Designing a minibinder against a bacterial methylated-DNA--protein-cysteine methyltransferase

The surface covered by the binder was a patch of helices and neighbouring loops, where nonpolar side chains lay among polar and positively charged ones. It belonged to a bacterial methylated-DNA--protein-cysteine methyltransferase, a DNA repair protein.

Target sequence: MKYWEVYESKIGPLTIICDDEALLSIDFGRTEPEHATKKRTELMNRICVQVEEYLSGERRVFDLPLKPEGTEFQRKVWNALLTIPYGETKSYKDIAVQIENPKGCRAVGMANNRNPIPIIIPCHRVIGANGSMVGYGGGLDIKVKLLELEG

Starting binder, 63 residues: MKMLPRDASMAELRAGILELHRRLYEQTGDPKWARMAREFEQDDEDASSLYDYYEALWQEYQR

Predicted complex (target, then binder):
Amino acid sequence: MKYWEVYESKIGPLTIICDDEALLSIDFGRTEPEHATKKRTELMNRICVQVEEYLSGERRVFDLPLKPEGTEFQRKVWNALLTIPYGETKSYKDIAVQIENPKGCRAVGMANNRNPIPIIIPCHRVIGANGSMVGYGGGLDIKVKLLELEG
Amino acid sequence: MKMLPRDASMAELRAGILELHRRLYEQTGDPKWARMAREFEQDDEDASSLYDYYEALWQEYQR
């Protein structure tokens, strides 16, 4: 069973979707997820506390169970994103090399853009020729804020 | 339009990728899809990377 709730964060409302075991996704803004019940669970309380600590500059590493849904390739990319330390950045090429698909930068960019759990899976830590290879706009204000926070 | 199989040839995958960019541009009106198609045509990719990119574009088109 899936649950959702809106968290009023420093960077605006976040809609958090989880099941009984793990965080599934975070949407920017107020969304009304289909096939989910509005309910604040103990897991959501943990998520909100850790996100608040991160946004306040008090947390650098998340300790939360994650279950991002996607293709095998997408999950490889998202797992590689999780290895980028706080305050560091990687290029799309770096990630492509790391997942042993060095010519796959375009697909990496697409997967990065489809990250269902932003902030916690750190897609904002991937930089480079974003405008030329991925060209995807949207969310740049948040990306800049998160990178500035991490310093 | 039907999804190409994983064992499609590189020529079939490249043609499919370009067609998906064209359809995404038609569907959305966003010129980034045309720009990305031009950038793609300049790149040298192996079969594994082509399918991963094709699959990602297919998912965008199905949304």

At the start, the binder's W33 in helix 2 and Y53, A56, L57 and E60 in helix 3 gathered around target M110. The binder's E39, F40, D43 and E45, from helix 2 and the following loop, engaged target R106.

All structures and binding effects here came from computation, not measurement. Each mutant was made from the best design so far, called the reference, and compared with it.

1. In the E39Q mutant, the binder's predicted hold on the target was weaker. This helix 2 residue hydrogen-bonded through its backbone to target R106, and glutamine kept that bond, although binder S49 stopped packing against target K103. Removing a negative charge near an arginine may have cost some electrostatic attraction. The starting design remained the reference.

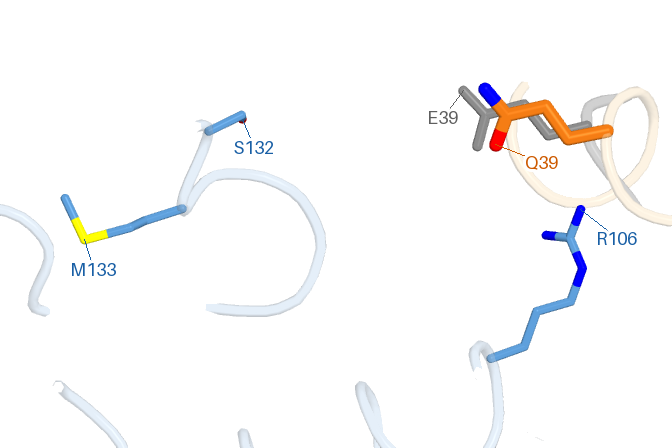
Binder mutation E39Q beside target R106, S132 and M133, with the old side chain in gray, the new one in orange and target residues in blue. Here and below, any dashes link polar atoms that lie close in one sampled model; the text counts only contacts that most of the models share.

2. Y53Q was predicted to disfavor complex formation strongly. From helix 3, the tyrosine had lain against target R106, A107 and M110, whereas the glutamine mutant could not be placed reliably on the target. A flexible amide probably could not replace the broad face of the ring. The mutation was dropped.

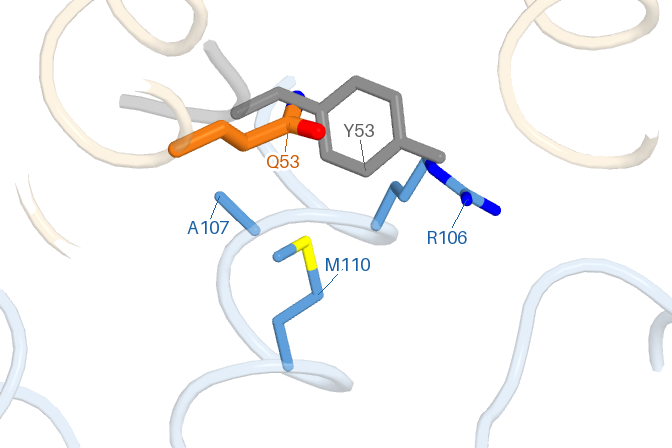
Binder mutation Y53Q with target R106, A107 and M110.

3. D44Q with D52I came out about equivalent to the reference in predicted binding. Loop position 44 only grazed target K103 with either side chain. In helix 3, isoleucine kept the aspartate's contact with target F73 and exchanged a hydrogen bond to N101 for packing against A107. Gain and loss may have cancelled, and neither mutation was kept.

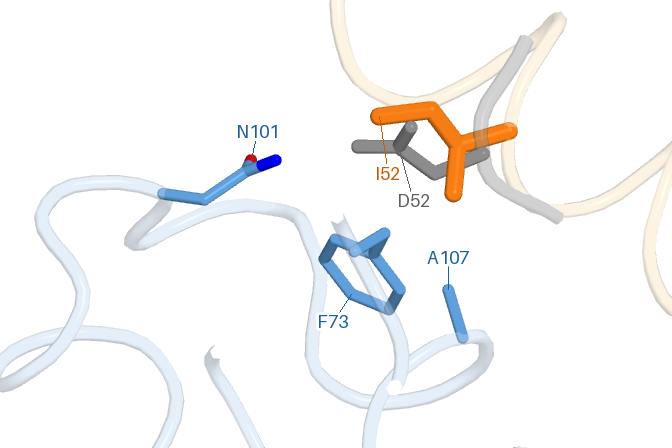
Binder mutation D52I with target F73, N101 and A107.

4. For the mutant carrying R35M and A56S, computed affinity fell. In helix 2, R35 had brushed target G131, and methionine settled against target S132 instead. In helix 3, serine still met target M110, as alanine had, but binder E60 lost its contact there. A hydroxyl may have suited that nonpolar spot poorly, though either mutation could have been responsible. Both were discarded.

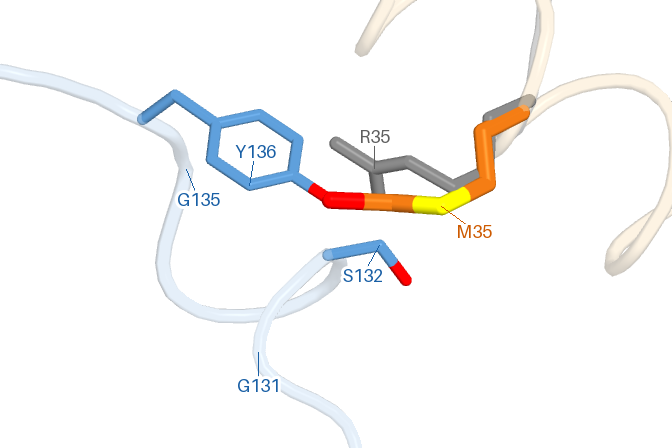
Binder mutation R35M with target G131, S132, G135 and Y136.

5. There was reason to expect that M36Q with D44Y made binding much weaker. M36 in helix 2 had only skimmed target R106 and M110, as loop residue D44 had target K103, yet the mutant had no dependable binding arrangement. Such faint contacts did not explain so large a loss, and the reference stood.

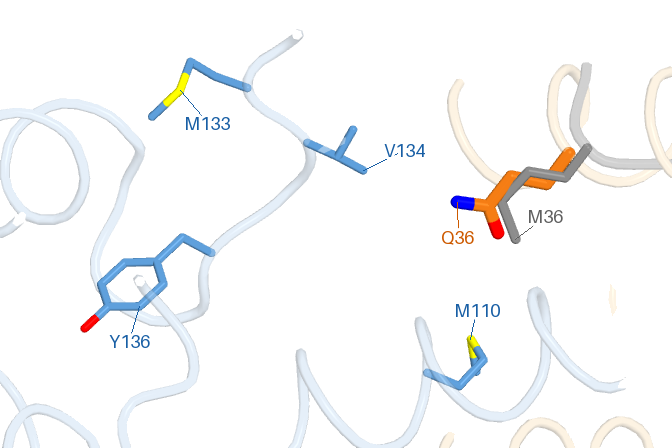
Binder mutation M36Q with target M110, M133, V134 and Y136.

6. As modelled, the Q59I mutant looked like neither a better nor a worse binder than the reference. The helix 3 glutamine had hydrogen-bonded to target Q74, while isoleucine made only glancing contact with target T71 and Q74. That bond apparently contributed little. The mutation was not adopted from this mutant.

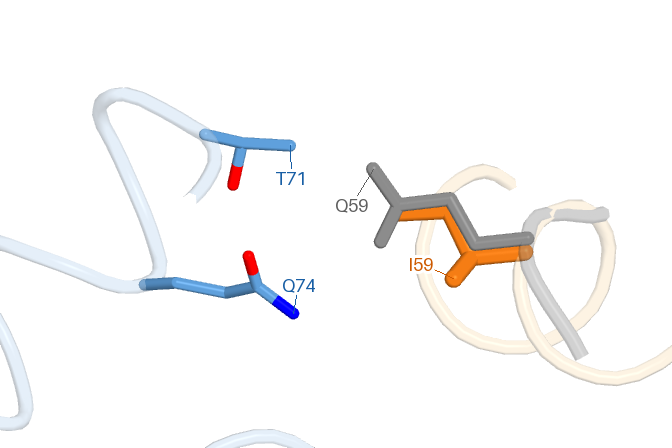
Binder mutation Q59I with target T71 and Q74.

7. With D46E, the binder's computed hold on the target was essentially unchanged. The loop aspartate had scarcely reached target K103, and the longer glutamate packed against it with the same charge. Contact between such flexible side chains may have been worth little, and D46 stayed.

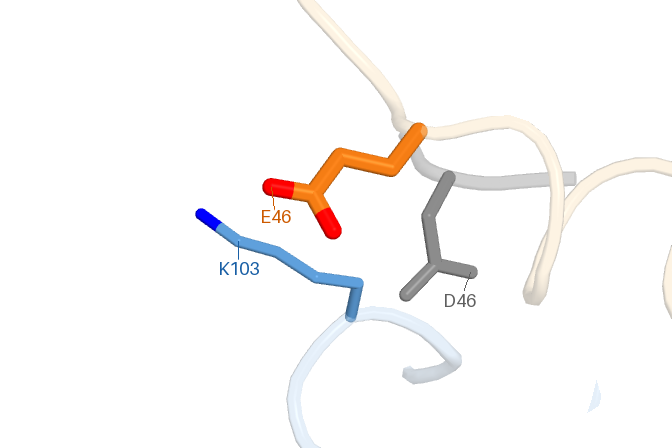
Binder mutation D46E with target K103.

8. Together, E39L and D52S were predicted to disfavor complex formation. E39 in helix 2 had made a backbone hydrogen bond to target R106, and D52 in helix 3 had packed against target F73 and bonded to N101. The mutant's placement was too uncertain to read new contacts. Lost charge or a smaller surface against F73 could have mattered, and the pair was set aside.

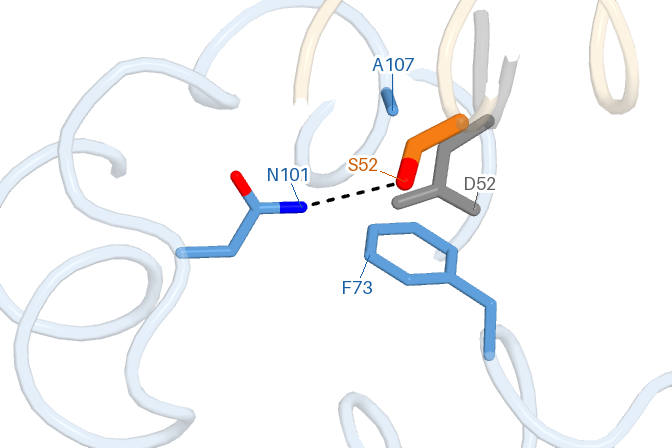
Binder mutation D52S with target F73, N101 and A107.

9. Set against the reference, Y53D was far weaker in predicted binding. The helix 3 ring that had spanned target R106, A107 and M110 was gone, and no trustworthy arrangement emerged. An acid might seem a good partner for R106, but this result and Y53Q both suggested that smaller polar groups could not replace the tyrosine. Y53 was retained.

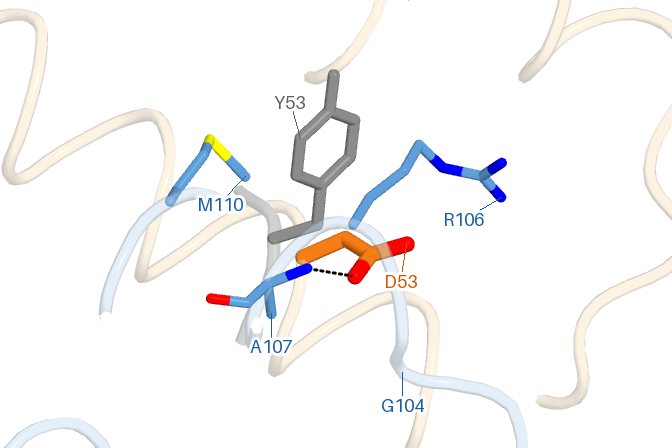
Binder mutation Y53D with target G104, R106, A107 and M110.

10. For the mutant combining E45L and Q59I, predicted affinity rose. Loop position 45 gave up a salt bridge to target R106 and laid its leucine against target K103, a residue with a long nonpolar stem. I59 again replaced the hydrogen bond to target Q74 with light contact at T71 and Q74. Elsewhere, binder E39 gained a salt bridge to R106, the backbone of binder D44 bonded to K103, and binder E55 met T71. Binder F40 lost its packing against R106, as did binder Y53 against target A107. Since Q59I alone had been neutral, E45L probably drove the gain, perhaps by resettling the loop. The double mutant became the reference.

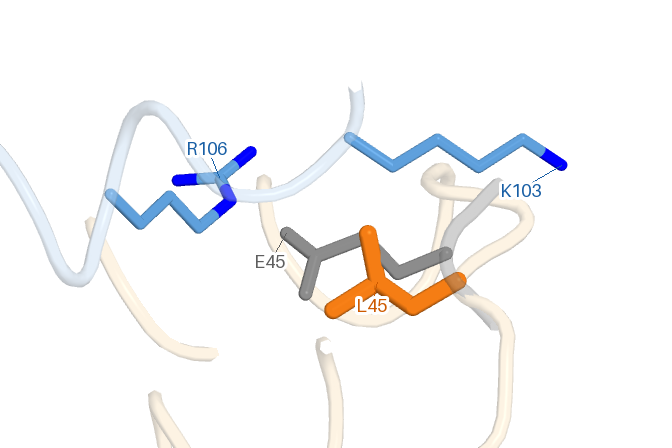
Binder mutation E45L with target K103 and R106.

11. E60R was expected to make binding much weaker. The helix 3 glutamate had rested against target M110 and formed a salt bridge with target R114, and the mutant could not be positioned with confidence. Reversing the charge plausibly turned attraction into repulsion, especially with binder R63 already near R114. The mutation was rejected.

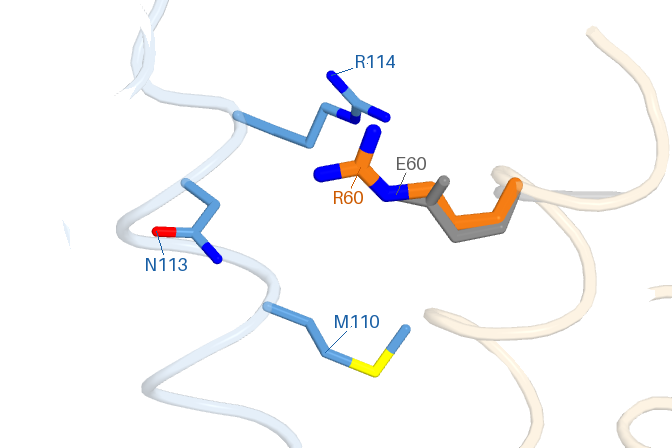
Binder mutation E60R, overlaid on the reference's pose, with target M110, N113 and R114.

12. In the prediction, the Y53F mutant looked like a far worse binder than the reference. Phenylalanine preserved the helix 3 packing against target R106 and M110, while binder E39 lost its salt bridge to R106. Only a hydroxyl had been removed, so a ring alone seemed insufficient, but the contacts did not fully explain the size of the drop. Tyrosine stayed.

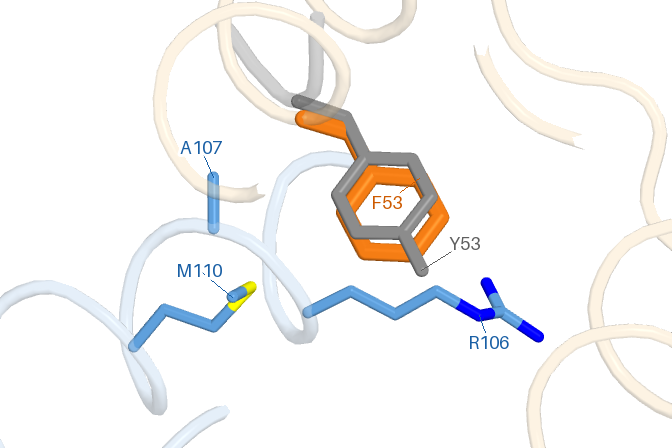
Binder mutation Y53F with target R106, A107 and M110.

13. In the E60T mutant, the modelled hold on the target was much weaker. Glutamate had reached target M110 and R114, whereas threonine left the binder without a reliable placement. Since threonine is uncharged, repulsion alone could not account for both results at this position, and the long acidic side chain itself probably mattered. E60 was kept.

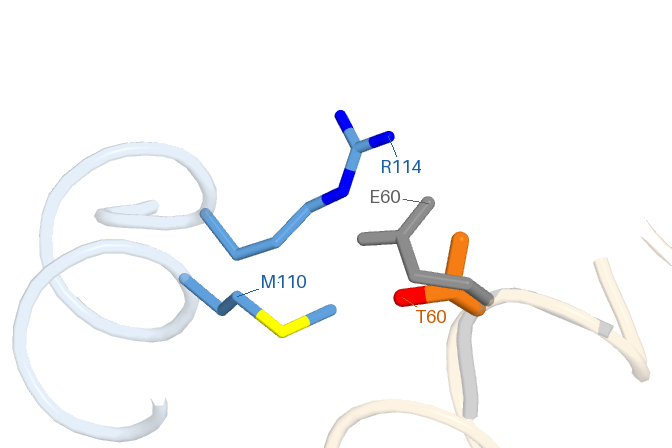
Binder mutation E60T, overlaid on the reference's pose, with target M110 and R114.

14. By the computation, E39K likely disfavored complex formation. In this reference, E39 held target R106 through both a backbone hydrogen bond and a salt bridge, while lysine made only marginal contact. As with E39Q, the result suggested a preference for negative charge on this part of helix 2. The reference did not change.

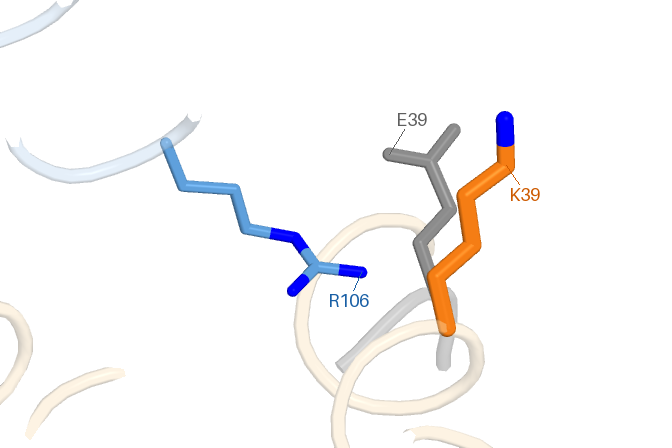
Binder mutation E39K with target R106.

15. Compared with the reference, D43N gave far weaker predicted binding. The loop aspartate had formed a salt bridge with target R106. Asparagine found no lasting contact, and the backbone bond from binder E39 to R106 also disappeared. Because aspartate and asparagine are similar in size, charge was the likely cause. The mutation was discarded.

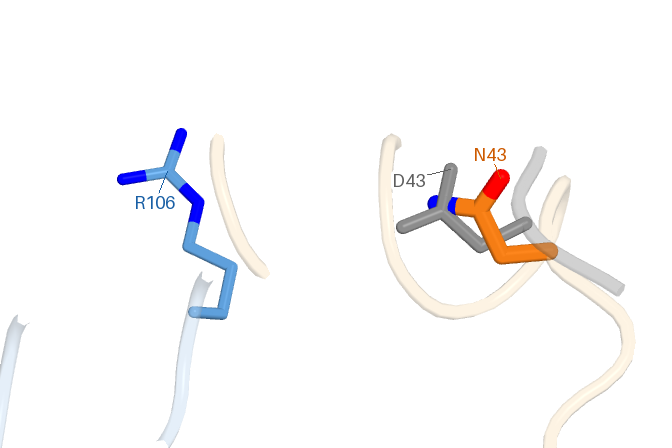
Binder mutation D43N with target R106.

16. For the S48R mutant, computed affinity rose. The serine, early in helix 3, had hardly reached target N101. Arginine packed against it and hydrogen-bonded to the backbone of target E100. Nearby, binder D46 came to rest on target K103, and binder S49 bonded to that lysine's backbone. The longer side chain seemingly tied the helix more closely to this target loop. S48R joined E45L and Q59I in the new reference.

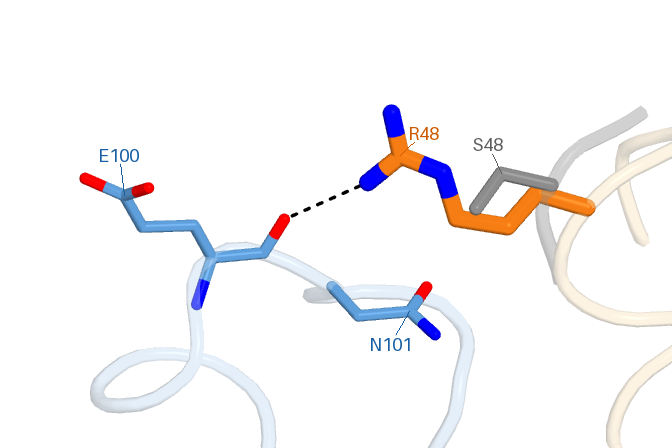
Binder mutation S48R with target E100 and N101.

17. There was reason to expect that D43N, now made alongside R48, weakened binding greatly. The salt bridge to target R106 again vanished with no steady replacement, as did the backbone bond from binder E39. Binder D46 lost its packing against target K103, and S49 its bond to that residue's backbone. New packing of binder M36 against R106 and binder L45 against K103 evidently did not compensate. D43 remained.

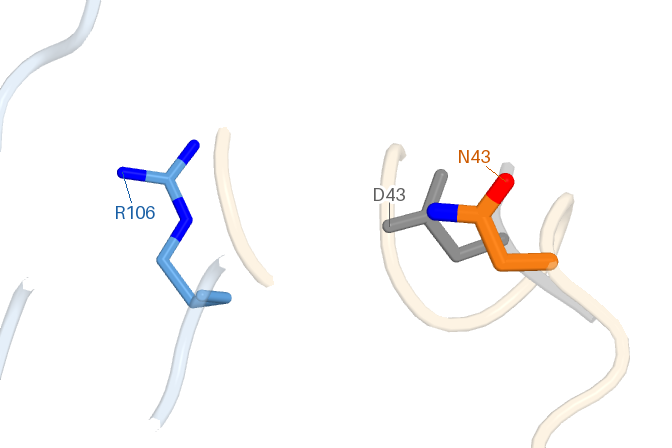
Binder mutation D43N beside target R106.

18. The mutant with K32M and E39Q looked, as modelled, like a worse binder than the reference. In helix 2, methionine turned a faint touch on target V134 into packing. Q39 kept the backbone bond to target R106 and hydrogen-bonded to target S132, against which glutamate had packed. Binder S49, however, lost its bonds to target N101 and the K103 backbone. The result fitted a preference for an acid at position 39, though the share of K32M was unknown. Neither was kept.

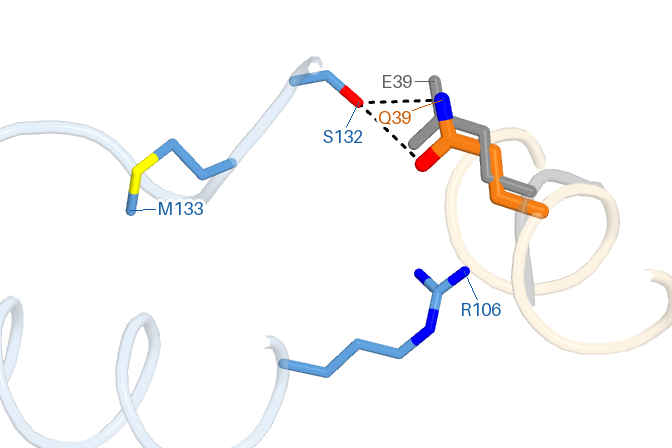
Binder mutation E39Q with target R106, S132 and M133.

19. In the D52Y mutant, the binder's predicted hold on the target was stronger. This helix 3 position lost its hydrogen bond to target N101 but still packed against target F73, now with an aromatic ring. Ring-to-ring contact may have outweighed the lost bond. Isoleucine and serine had brought no gain here, which fitted that reading, although each had come with another mutation. D52Y was carried forward.

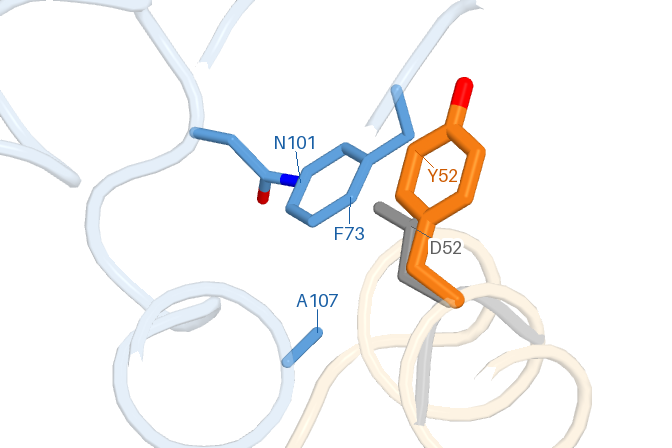
Binder mutation D52Y with target F73, N101 and A107.

The best design overall was mutant 19, carrying E45L, S48R, D52Y and Q59I. It was predicted to bind far better than the starting design, and its interface was modelled with confidence.

Final binder: MKMLPRDASMAELRAGILELHRRLYEQTGDPKWARMAREFEQDDLDARSLYYYYEALWIEYQR

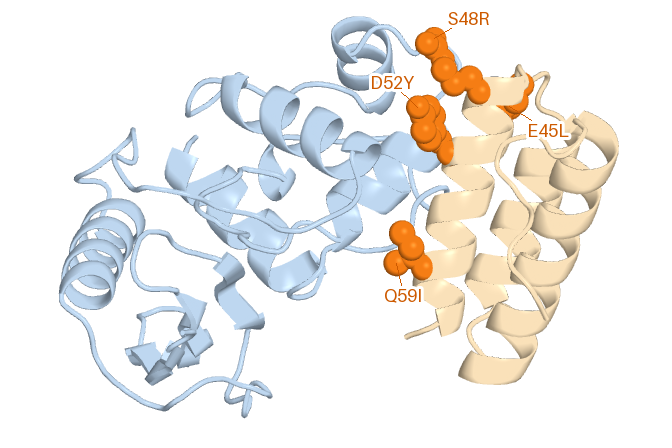
The whole final complex, with the target in pale blue, the binder in pale orange and the side chains that differ from the start as orange spheres.

The predictions favored a binder with acids placed precisely against the target's arginines: D43 and E39 at target R106, and E60 at target R114. They also favored tyrosine at binder position 53, lying across target R106, A107 and M110. Binder W33, A56 and L57 completed the nonpolar cover of M110, although none was tested alone.

Around that core, the preferred binder residues were an aromatic tyrosine at 52 against target F73, a long hydrogen-bond donor at 48 reaching target E100 and N101, and probably a leucine at 45 against target K103. Positions 46 and 59 tolerated the mutations tried. The changes to avoid were neutralizing or reversing the acids at 39, 43 and 60, and replacing Y53, even with phenylalanine. The pairs R35M with A56S and M36Q with D44Y were also disfavored, with no single mutation clearly to blame.